The surface this antibody fragment covered on 8-oxo-dGTP diphosphatase from Verrucomicrobiota centred on a loop bearing a tyrosine, a glutamate and a tryptophan. Nearby strands and loops added a mix of charged and hydrophobic side chains. Every structure and binding outcome described here was computed, and none was measured.

The target: MSSSLPPVDVVCAVIRRGDLILLAKRPPGKRLAGMWEFPGGKVDPGETPDQALHREIMEELGCELTILQAGPAALHEYEWGSIRLFPFLCELKSESSEPCPHEHSELIWVFQKKLSRPDMAPADEPVIRWVATLA

The starting heavy and light variable domains: VH: EVQLVESGGGLVKPGGSLKLSCAASGFNIYDYFNSWVRQSPEKRLEWVAEVMPGSDITYYPDTLTGRFTISRDNAKNTLYLEMTSLRSEDTAMYYCASLRLVTQYWGQGTLVTVSA VL: DIVMTQSPSSLAVSVGEKVTMSCRSSQSLYDDIFDRNALAWFQQKPGQSPKMLIYWASERASGVPDRFTGSGSGTDFTLTISSVQAEDLAVYYCKQGKTLSTFGGGTKLEIK

A model of the two together, with the target as the first chain:
Amino acid sequence: MSSSLPPVDVVCAVIRRGDLILLAKRPPGKRLAGMWEFPGGKVDPGETPDQALHREIMEELGCELTILQAGPAALHEYEWGSIRLFPFLCELKSESSEPCPHEHSELIWVFQKKLSRPDMAPADEPVIRWVATLA
Amino acid sequence: EVQLVESGGGLVKPGGSLKLSCAASGFNIYDYFNSWVRQSPEKRLEWVAEVMPGSDITYYPDTLTGRFTISRDNAKNTLYLEMTSLRSEDTAMYYCASLRLVTQYWGQGTLVTVSA
Amino acid sequence: DIVMTQSPSSLAVSVGEKVTMSCRSSQSLYDDIFDRNALAWFQQKPGQSPKMLIYWASERASGVPDRFTGSGSGTDFTLTISSVQAEDLAVYYCKQGKTLSTFGGGTKLEIK
């Protein structure tokens, strides 16, 4: 007997400041360790995606966001399961603390037009393409 | 019918090079995780290279980085492993494997022997 | 790297007997995205390539008989064969999938 699990819903934040986008480096000891990603996490039972985004970003980065725009959801398959990724274009609230890597090994701000990089996590590729369409 | 067929193994001297091929049929390798796994004469299994589905992102154990290169030719539906600076401890049966969710396909292996 | 340790290294049993073998990881294999442990069991019969029996620690792969049961969590995992058959003669390997894959050293099952 075999089974196929449904996709897990995950959110991510494309945090933009001027022409720069925040990337977070995956910590050691996990698959894809050392690759860069848009920060985010799993949607918990009973949460909406936007609620999950605010919770995850506060936990991971200690900062507060204004969500500007929802991007298209994308399915990504891993070896043993799949996720459905909901991206959001965001900016930091004016009173927000600066992002701090509470769970990631490193943070970096990169130019929006330089997001196409070989060291980005594969699940984020559709998000990179979406961001490329933004003004 | 799904099939993975490895080829290119053989006898090679230390310091030499060899390129293994894995021809796939019955499915599109671009959509799968593709790996090379080797098995030593002592029957130890070791993952040696992987390329992610839908991308050219590759991974290697630290001890093999710089010596082994995995690549994929989507038009030929074929996976490759290029091995350089071969050593006697690289002697093994080399399997290719394709994995997507619960689906897993393996070839029958190709033997690489590195000896003087 | 996550080190995978299997025990025993070998064992011999008669057809119909119950077999239990263990696999330990140097780190927890729990995946908080999928709420599952990233542990697989493989069977390699003589002269054949490995075949996945169990994934996510306890899920049987397609076509795997009900006599094969995976269990455990965190760092301790068990493969159980409830009533061994002659065709179960093989080496059994565990593999972690939480980081870049690593295999255990194997448990060789022989039939008396």

Residues are numbered sequentially along each chain, not by an antibody scheme. The target's central stretch ran from Glu77 through Tyr78, Glu79 and Trp80 to Gly81.

## Trial 1: Three aromatic residues

The edits were heavy tyrosine 59 to phenylalanine, light phenylalanine 34 to arginine and light tryptophan 56 to threonine. Heavy Tyr59 had touched target Leu32, while light Phe34 lay among target Val8, Tyr78, Gly81, Ser82 and Ile83. Light Trp56 had rested against target Trp80 and hydrogen-bonded to its backbone.

Where these edits were made, predicted affinity fell sharply, and the starting design stayed. No reliable pose emerged, but removing two light-chain rings from largely hydrophobic surroundings was a plausible cause.

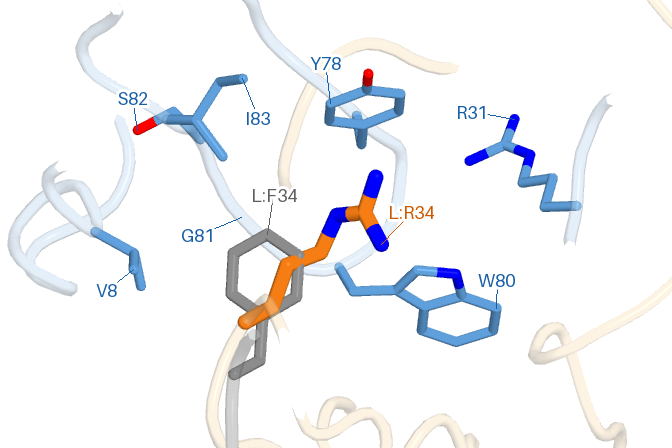
Light phenylalanine 34 to arginine near target Val8, Tyr78 and Ile83, with the old side chain gray, the new one orange and target residues blue. In every panel, a dashed line is a polar contact in that particular model; only those that persist from model to model count as bonds in the text.

## Trial 2: Beside target Trp80

This trial changed light leucine 39 to threonine and light alanine 40 to phenylalanine. Ala40 had sat against target Trp80, which Leu39 only grazed.

Judged against the best design so far, the variant's predicted hold was looser, and it was dropped. Its placement was too uncertain to read contacts from, though a ring may have been too bulky for the alanine's space.

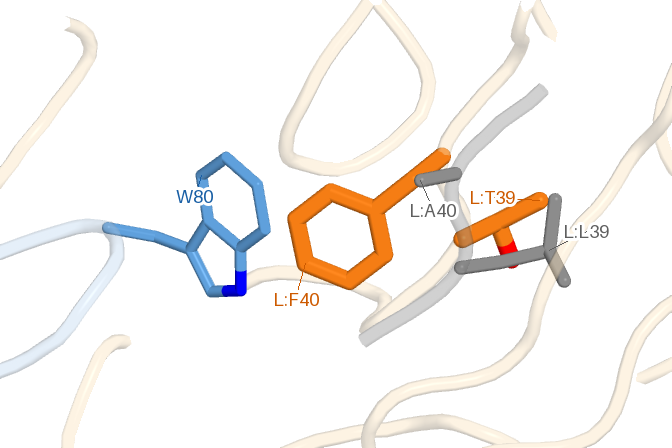
Light alanine 40 to phenylalanine and leucine 39 to threonine, beside target Trp80.

## Trial 3: A hydroxyl and a charge reversal

Next came heavy phenylalanine 33 to tyrosine and light lysine 98 to glutamate. The phenylalanine had leaned on target Tyr78 and Glu79, and the lysine had shared a backbone hydrogen bond with target Arg31.

Against the best design so far, the variant won on predicted affinity, and both edits were kept. Heavy Tyr33 retained the ring's contacts. Light Glu98 formed a salt bridge with target Arg31, touched Glu79 and Trp80, and hydrogen-bonded to the Trp80 backbone. An acid may have suited that arginine better than a base, although heavy Glu50 lost its own bridge to it and neither edit was tested alone.

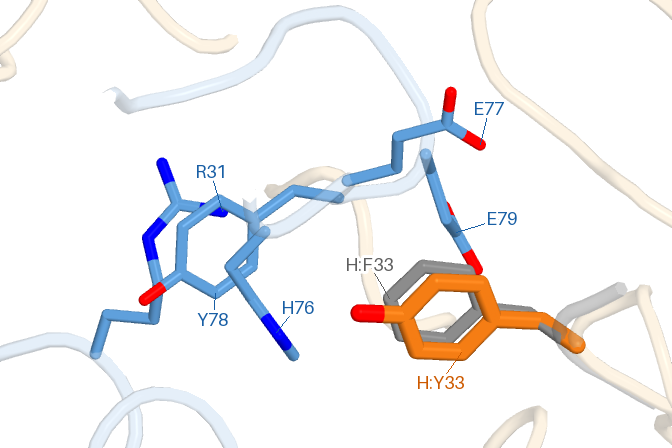
Heavy phenylalanine 33 to tyrosine, near target Glu77, Tyr78 and Glu79.

## Trial 4: Each chain's second loop

The edits were heavy methionine 52 to tyrosine, heavy proline 53 to arginine and light glutamate 59 to leucine. Only the methionine had made a steady contact, with target Pro122.

The variant was expected to bind more tightly than the best design so far, and replaced it. Heavy Tyr52 spanned target Leu32 and Pro122 and hydrogen-bonded to His76. Heavy Arg53 reached target Glu77, and light Leu59 met target Leu5. Any of these could have helped, since each had a fitting partner: hydroxyl with histidine, base with acid, leucine with leucine.

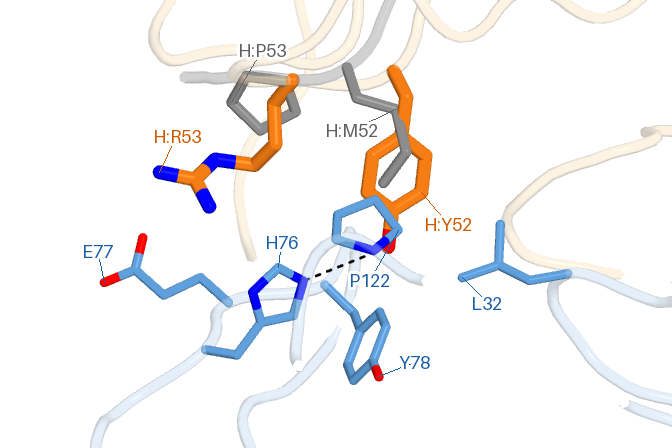
Heavy methionine 52 to tyrosine and proline 53 to arginine, with target Leu32, His76, Glu77 and Pro122.

## Trial 5: Two leucines

This trial changed heavy tyrosine 52 to leucine and light alanine 40 to leucine. The tyrosine had engaged target Leu32, His76 and Pro122, and the alanine target Trp80.

In silico, affinity declined relative to the best design so far, and the edits were discarded. Light Leu40 still met target Trp80, but heavy Leu52 kept only Pro122. Light-chain salt bridges to target Arg31 also disappeared. The tyrosine's lost reach, crowding at light position 40, or both could have been responsible.

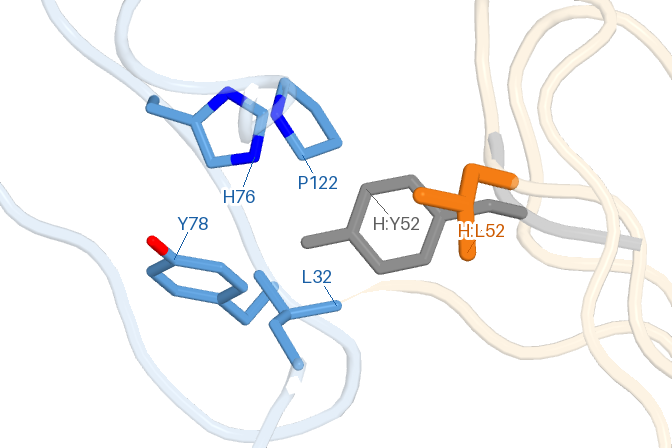
Heavy tyrosine 52 to leucine, among target Leu32, His76 and Pro122.

## Trial 6: Along the central stretch

The edits were heavy leucine 99 to methionine and heavy leucine 101 to asparagine. Leu99 had touched target Glu79. Leu101 had contacted target Glu77 and Gly81 and paired backbones with Glu79.

Introducing the pair left predicted affinity about the same, so it was not adopted. Both new residues preserved those partners, and heavy Asn101 hydrogen-bonded to target Glu77 and the Tyr78 backbone. Backbone pairing needs no particular side chain, which may explain the tolerance.

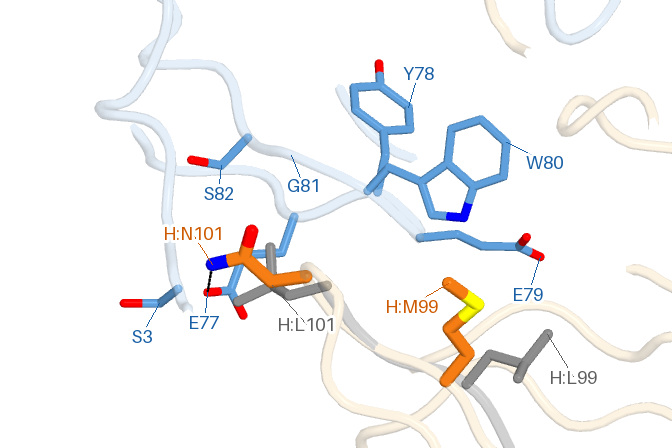
Heavy leucine 101 to asparagine and leucine 99 to methionine, along target Glu77 through Ser82.

## Trial 7: The third heavy loop

This trial changed heavy arginine 100 to leucine and heavy valine 102 to alanine. The arginine had formed a salt bridge with target Glu77, and the valine a backbone hydrogen bond with target Glu79.

With these edits made, predicted affinity climbed, and both were carried forward. Heavy Leu100 lay against target Glu77, heavy Ala102 kept the backbone bond, and light Met52 gained contact with target Trp80. Exposed salt bridges often contribute little because water competes for the charges, and the smaller side chains perhaps allowed a closer fit.

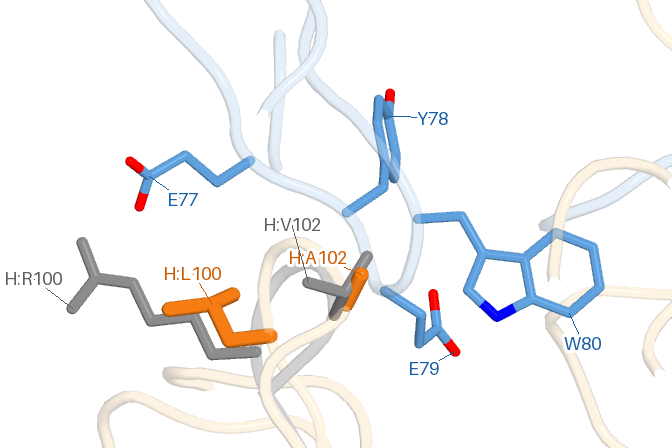
Heavy valine 102 to alanine and arginine 100 to leucine, beside target Glu77 through Trp80.

## Trial 8: Two added charges

The edits were heavy leucine 100 back to arginine and light serine 101 to aspartate. The leucine had rested on target Glu77, while the serine had no lasting contact.

Judged against the best design so far, the modelled hold was looser, and neither edit stayed. Yet both made salt bridges, heavy Arg100 with target Glu77 and light Asp101 with target Arg31. Contacts alone did not explain the loss, though stripping water from those charges may have cost more than pairing repaid.

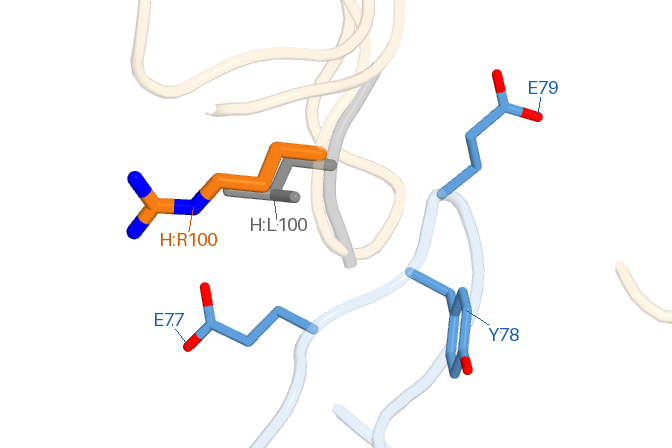
Heavy leucine 100 to arginine, near target Glu77, Tyr78 and Glu79.

## Trial 9: Serine and threonine

This trial changed heavy serine 55 to threonine and light threonine 99 to serine. The former had lacked a steady partner, and the latter had just brushed target Arg31 and Glu79.

The variant tied on predicted affinity with the best design so far, which stayed. Heavy Thr55 reached target Pro122 and light Ser99 settled against target Arg31, contacts apparently too modest to shift the balance.

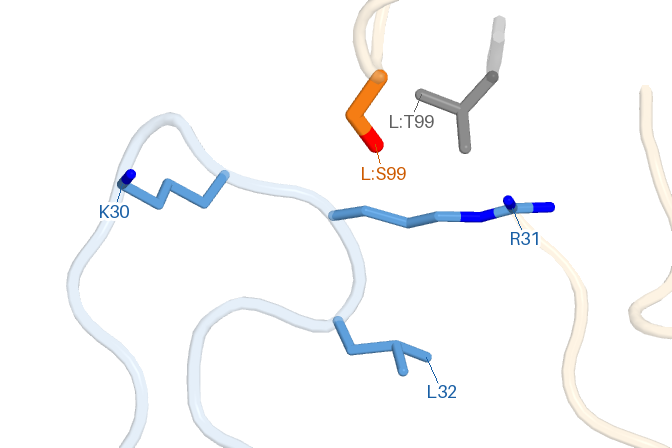
Light threonine 99 to serine near target Lys30, Arg31 and Leu32, with the old binder laid onto the new pose.

## Trial 10: Around target Glu77

The edits were heavy arginine 53 to phenylalanine and heavy leucine 101 to serine. Arg53 by now had a salt bridge to target Glu77. Leu101 had touched target Glu77 and Gly81 and paired backbones with Tyr78 and Glu79.

The variant was expected to bind less tightly than the best design so far, and was set aside. Heavy Phe53 traded the bridge for contact with target His76. Heavy Ser101 kept the backbone bonds and hydrogen-bonded to target Glu77 but no longer reached Gly81. Either loss might have mattered.

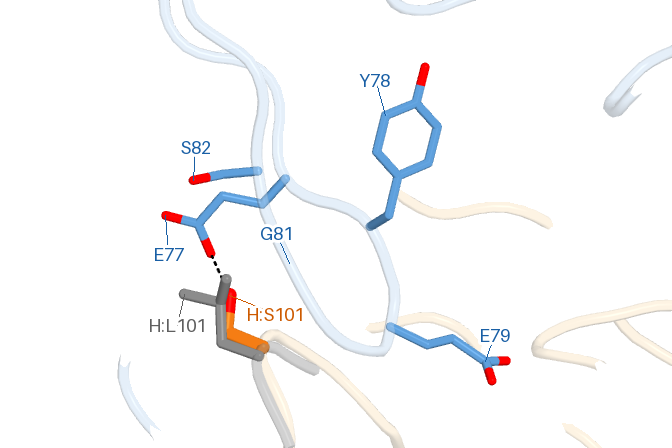
Heavy leucine 101 to serine, with target Glu77, Tyr78, Glu79 and Gly81.

## Trial 11: The third light loop

Next came light glycine 97 to alanine and light glutamate 98 to leucine. Gly97 had skimmed target Trp80, and Glu98 no longer held any steady contact.

Introducing these edits kept computed affinity roughly level, and they were not retained. Light Ala97 met target Trp80, while light Leu98 only grazed target Lys30 and Arg31. This suggested that the glutamate had become dispensable, whatever its earlier role.

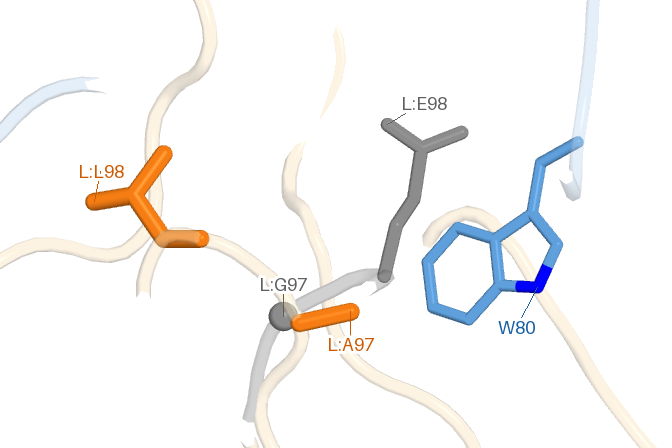
Light glutamate 98 to leucine and glycine 97 to alanine near target Trp80, with the old binder laid onto the new pose.

## Trial 12: One tryptophan in, one out

The edits were heavy alanine 102 to tryptophan and light tryptophan 56 to isoleucine. The alanine had paired backbones with target Glu79, and the tryptophan had held target Trp80 through packing and a hydrogen bond.

In silico, affinity declined steeply relative to the best design so far, and the variant was rejected. It could not be placed with confidence. Bulk beside the paired backbones and the loss of light Trp56 were both plausible causes.

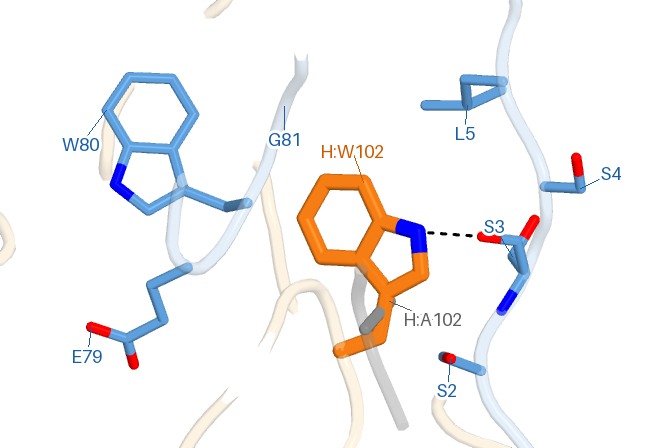
Heavy alanine 102 to tryptophan, with target Leu5, Glu79, Trp80 and Gly81.

## Trial 13: Longer side chains

This trial changed heavy leucine 100 to arginine, light aspartate 32 to glutamate and light alanine 61 to glutamine. The leucine had touched target Glu77, the aspartate's backbone had hydrogen-bonded to target Lys42, and the alanine had no regular partner.

Where these edits were made, predicted affinity dropped, so none was kept. Heavy Arg100 regained its bridge to target Glu77, and the edited light positions showed no change in contacts. Light Met52 lost target Trp80. The echo of trial 8 cast suspicion on the arginine, without isolating it.

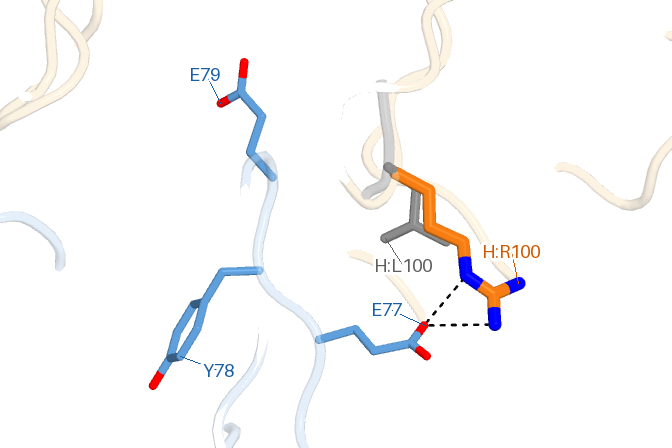
Heavy leucine 100 to arginine, beside target Glu77 through Glu79.

## Trial 14: Two light-chain rings

The edits were light phenylalanine 34 to asparagine and light tyrosine 55 to arginine. Phe34 had nestled among target Val8, Tyr78, Gly81 and Ser82, and the framework residue Tyr55 had flanked target Trp80.

Judged against the best design so far, the predicted hold was far looser, and the edits were dropped. Light Asn34 made only a hydrogen bond to target Tyr78. Light Arg55 still touched target Trp80 and bonded to its backbone and that of Ser3, but heavy Leu101 and Ala102 lost backbone bonds. The new polar contacts seemed a poor substitute for aromatic packing.

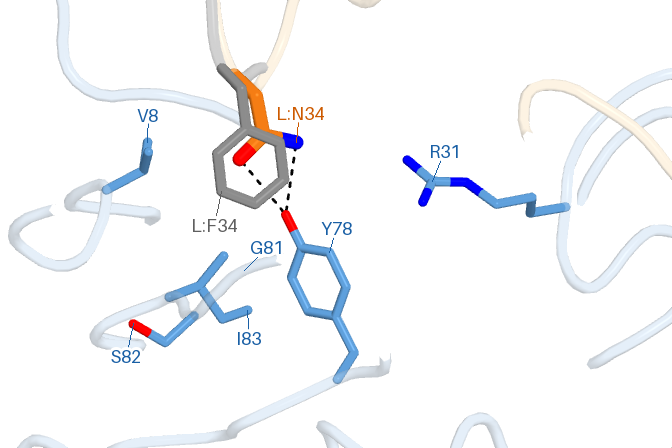
Light phenylalanine 34 to asparagine, among target Val8, Tyr78, Gly81 and Ser82.

## Trial 15: Small hydroxyl side chains

This trial changed heavy tyrosine 52 to threonine, heavy tyrosine 59 to serine and heavy leucine 101 to serine. Tyr52 had engaged target Leu32, His76 and Pro122, and Tyr59 had brushed Leu32. Leu101 had lain along the central stretch, touching target Glu77 and Gly81.

Against the best design so far, the variant lost heavily on predicted affinity and was discarded. Heavy Thr52 scarcely reached target Pro122, and heavy Ser59 had no stable contact. Heavy Ser101 again hydrogen-bonded along the stretch but missed target Gly81. Together, the shorter side chains probably surrendered too much packing.

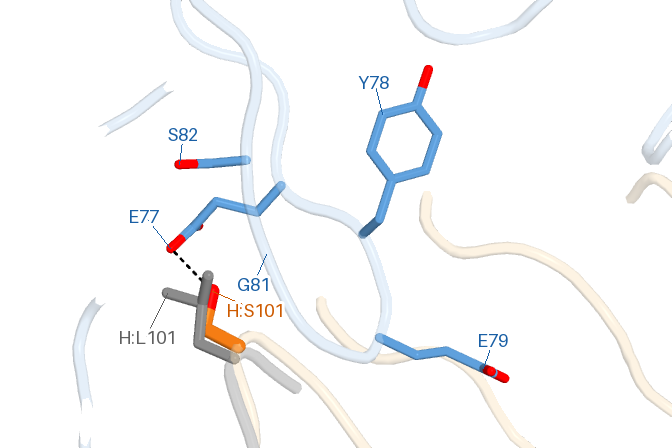
Heavy leucine 101 to serine, near target Glu77, Glu79 and Gly81.

## What this target wants

The overall best design came from trial 7 and was predicted to bind far better than the start. It carried heavy Tyr33, Tyr52, Arg53, Leu100 and Ala102, with light Leu59 and Glu98.

Its sequence: VH: EVQLVESGGGLVKPGGSLKLSCAASGFNIYDYYNSWVRQSPEKRLEWVAEVYRGSDITYYPDTLTGRFTISRDNAKNTLYLEMTSLRSEDTAMYYCASLLLATQYWGQGTLVTVSA VL: DIVMTQSPSSLAVSVGEKVTMSCRSSQSLYDDIFDRNALAWFQQKPGQSPKMLIYWASLRASGVPDRFTGSGSGTDFTLTISSVQAEDLAVYYCKQGETLSTFGGGTKLEIK

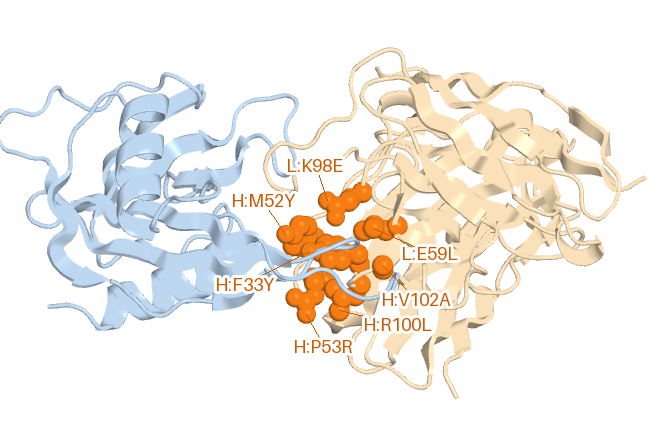
The whole final complex, with the target pale blue, the binder pale orange and side chains that differ from the start as orange spheres.

The predictions favored a heavy chain that paired the backbone of positions 101 and 102 with target Tyr78 and Glu79, with heavy Tyr33 alongside. They preferred a small residue at heavy 102 and accepted leucine or asparagine at heavy 101. Target Glu77 was best served by arginine at heavy 53 with leucine at heavy 100, while tyrosine at heavy 52 linked target Leu32, His76 and Pro122.

On the light chain, they favored an aromatic ring at 34 against target Val8 and Tyr78, and a hydrophobic residue at 59 beside target Leu5. Around target Trp80, they favored the rings of light Tyr55 and Trp56 with a small residue at light 40.

Because edits always came in groups, these single-position preferences remained inferences. With that caveat, the predictions argued against replacing the light-chain rings, shrinking heavy Tyr52, adding bulk at light 40 or heavy 102, and placing arginine at heavy 100 or serine at heavy 101. An extra salt bridge or hydrogen bond was no guarantee of tighter predicted binding.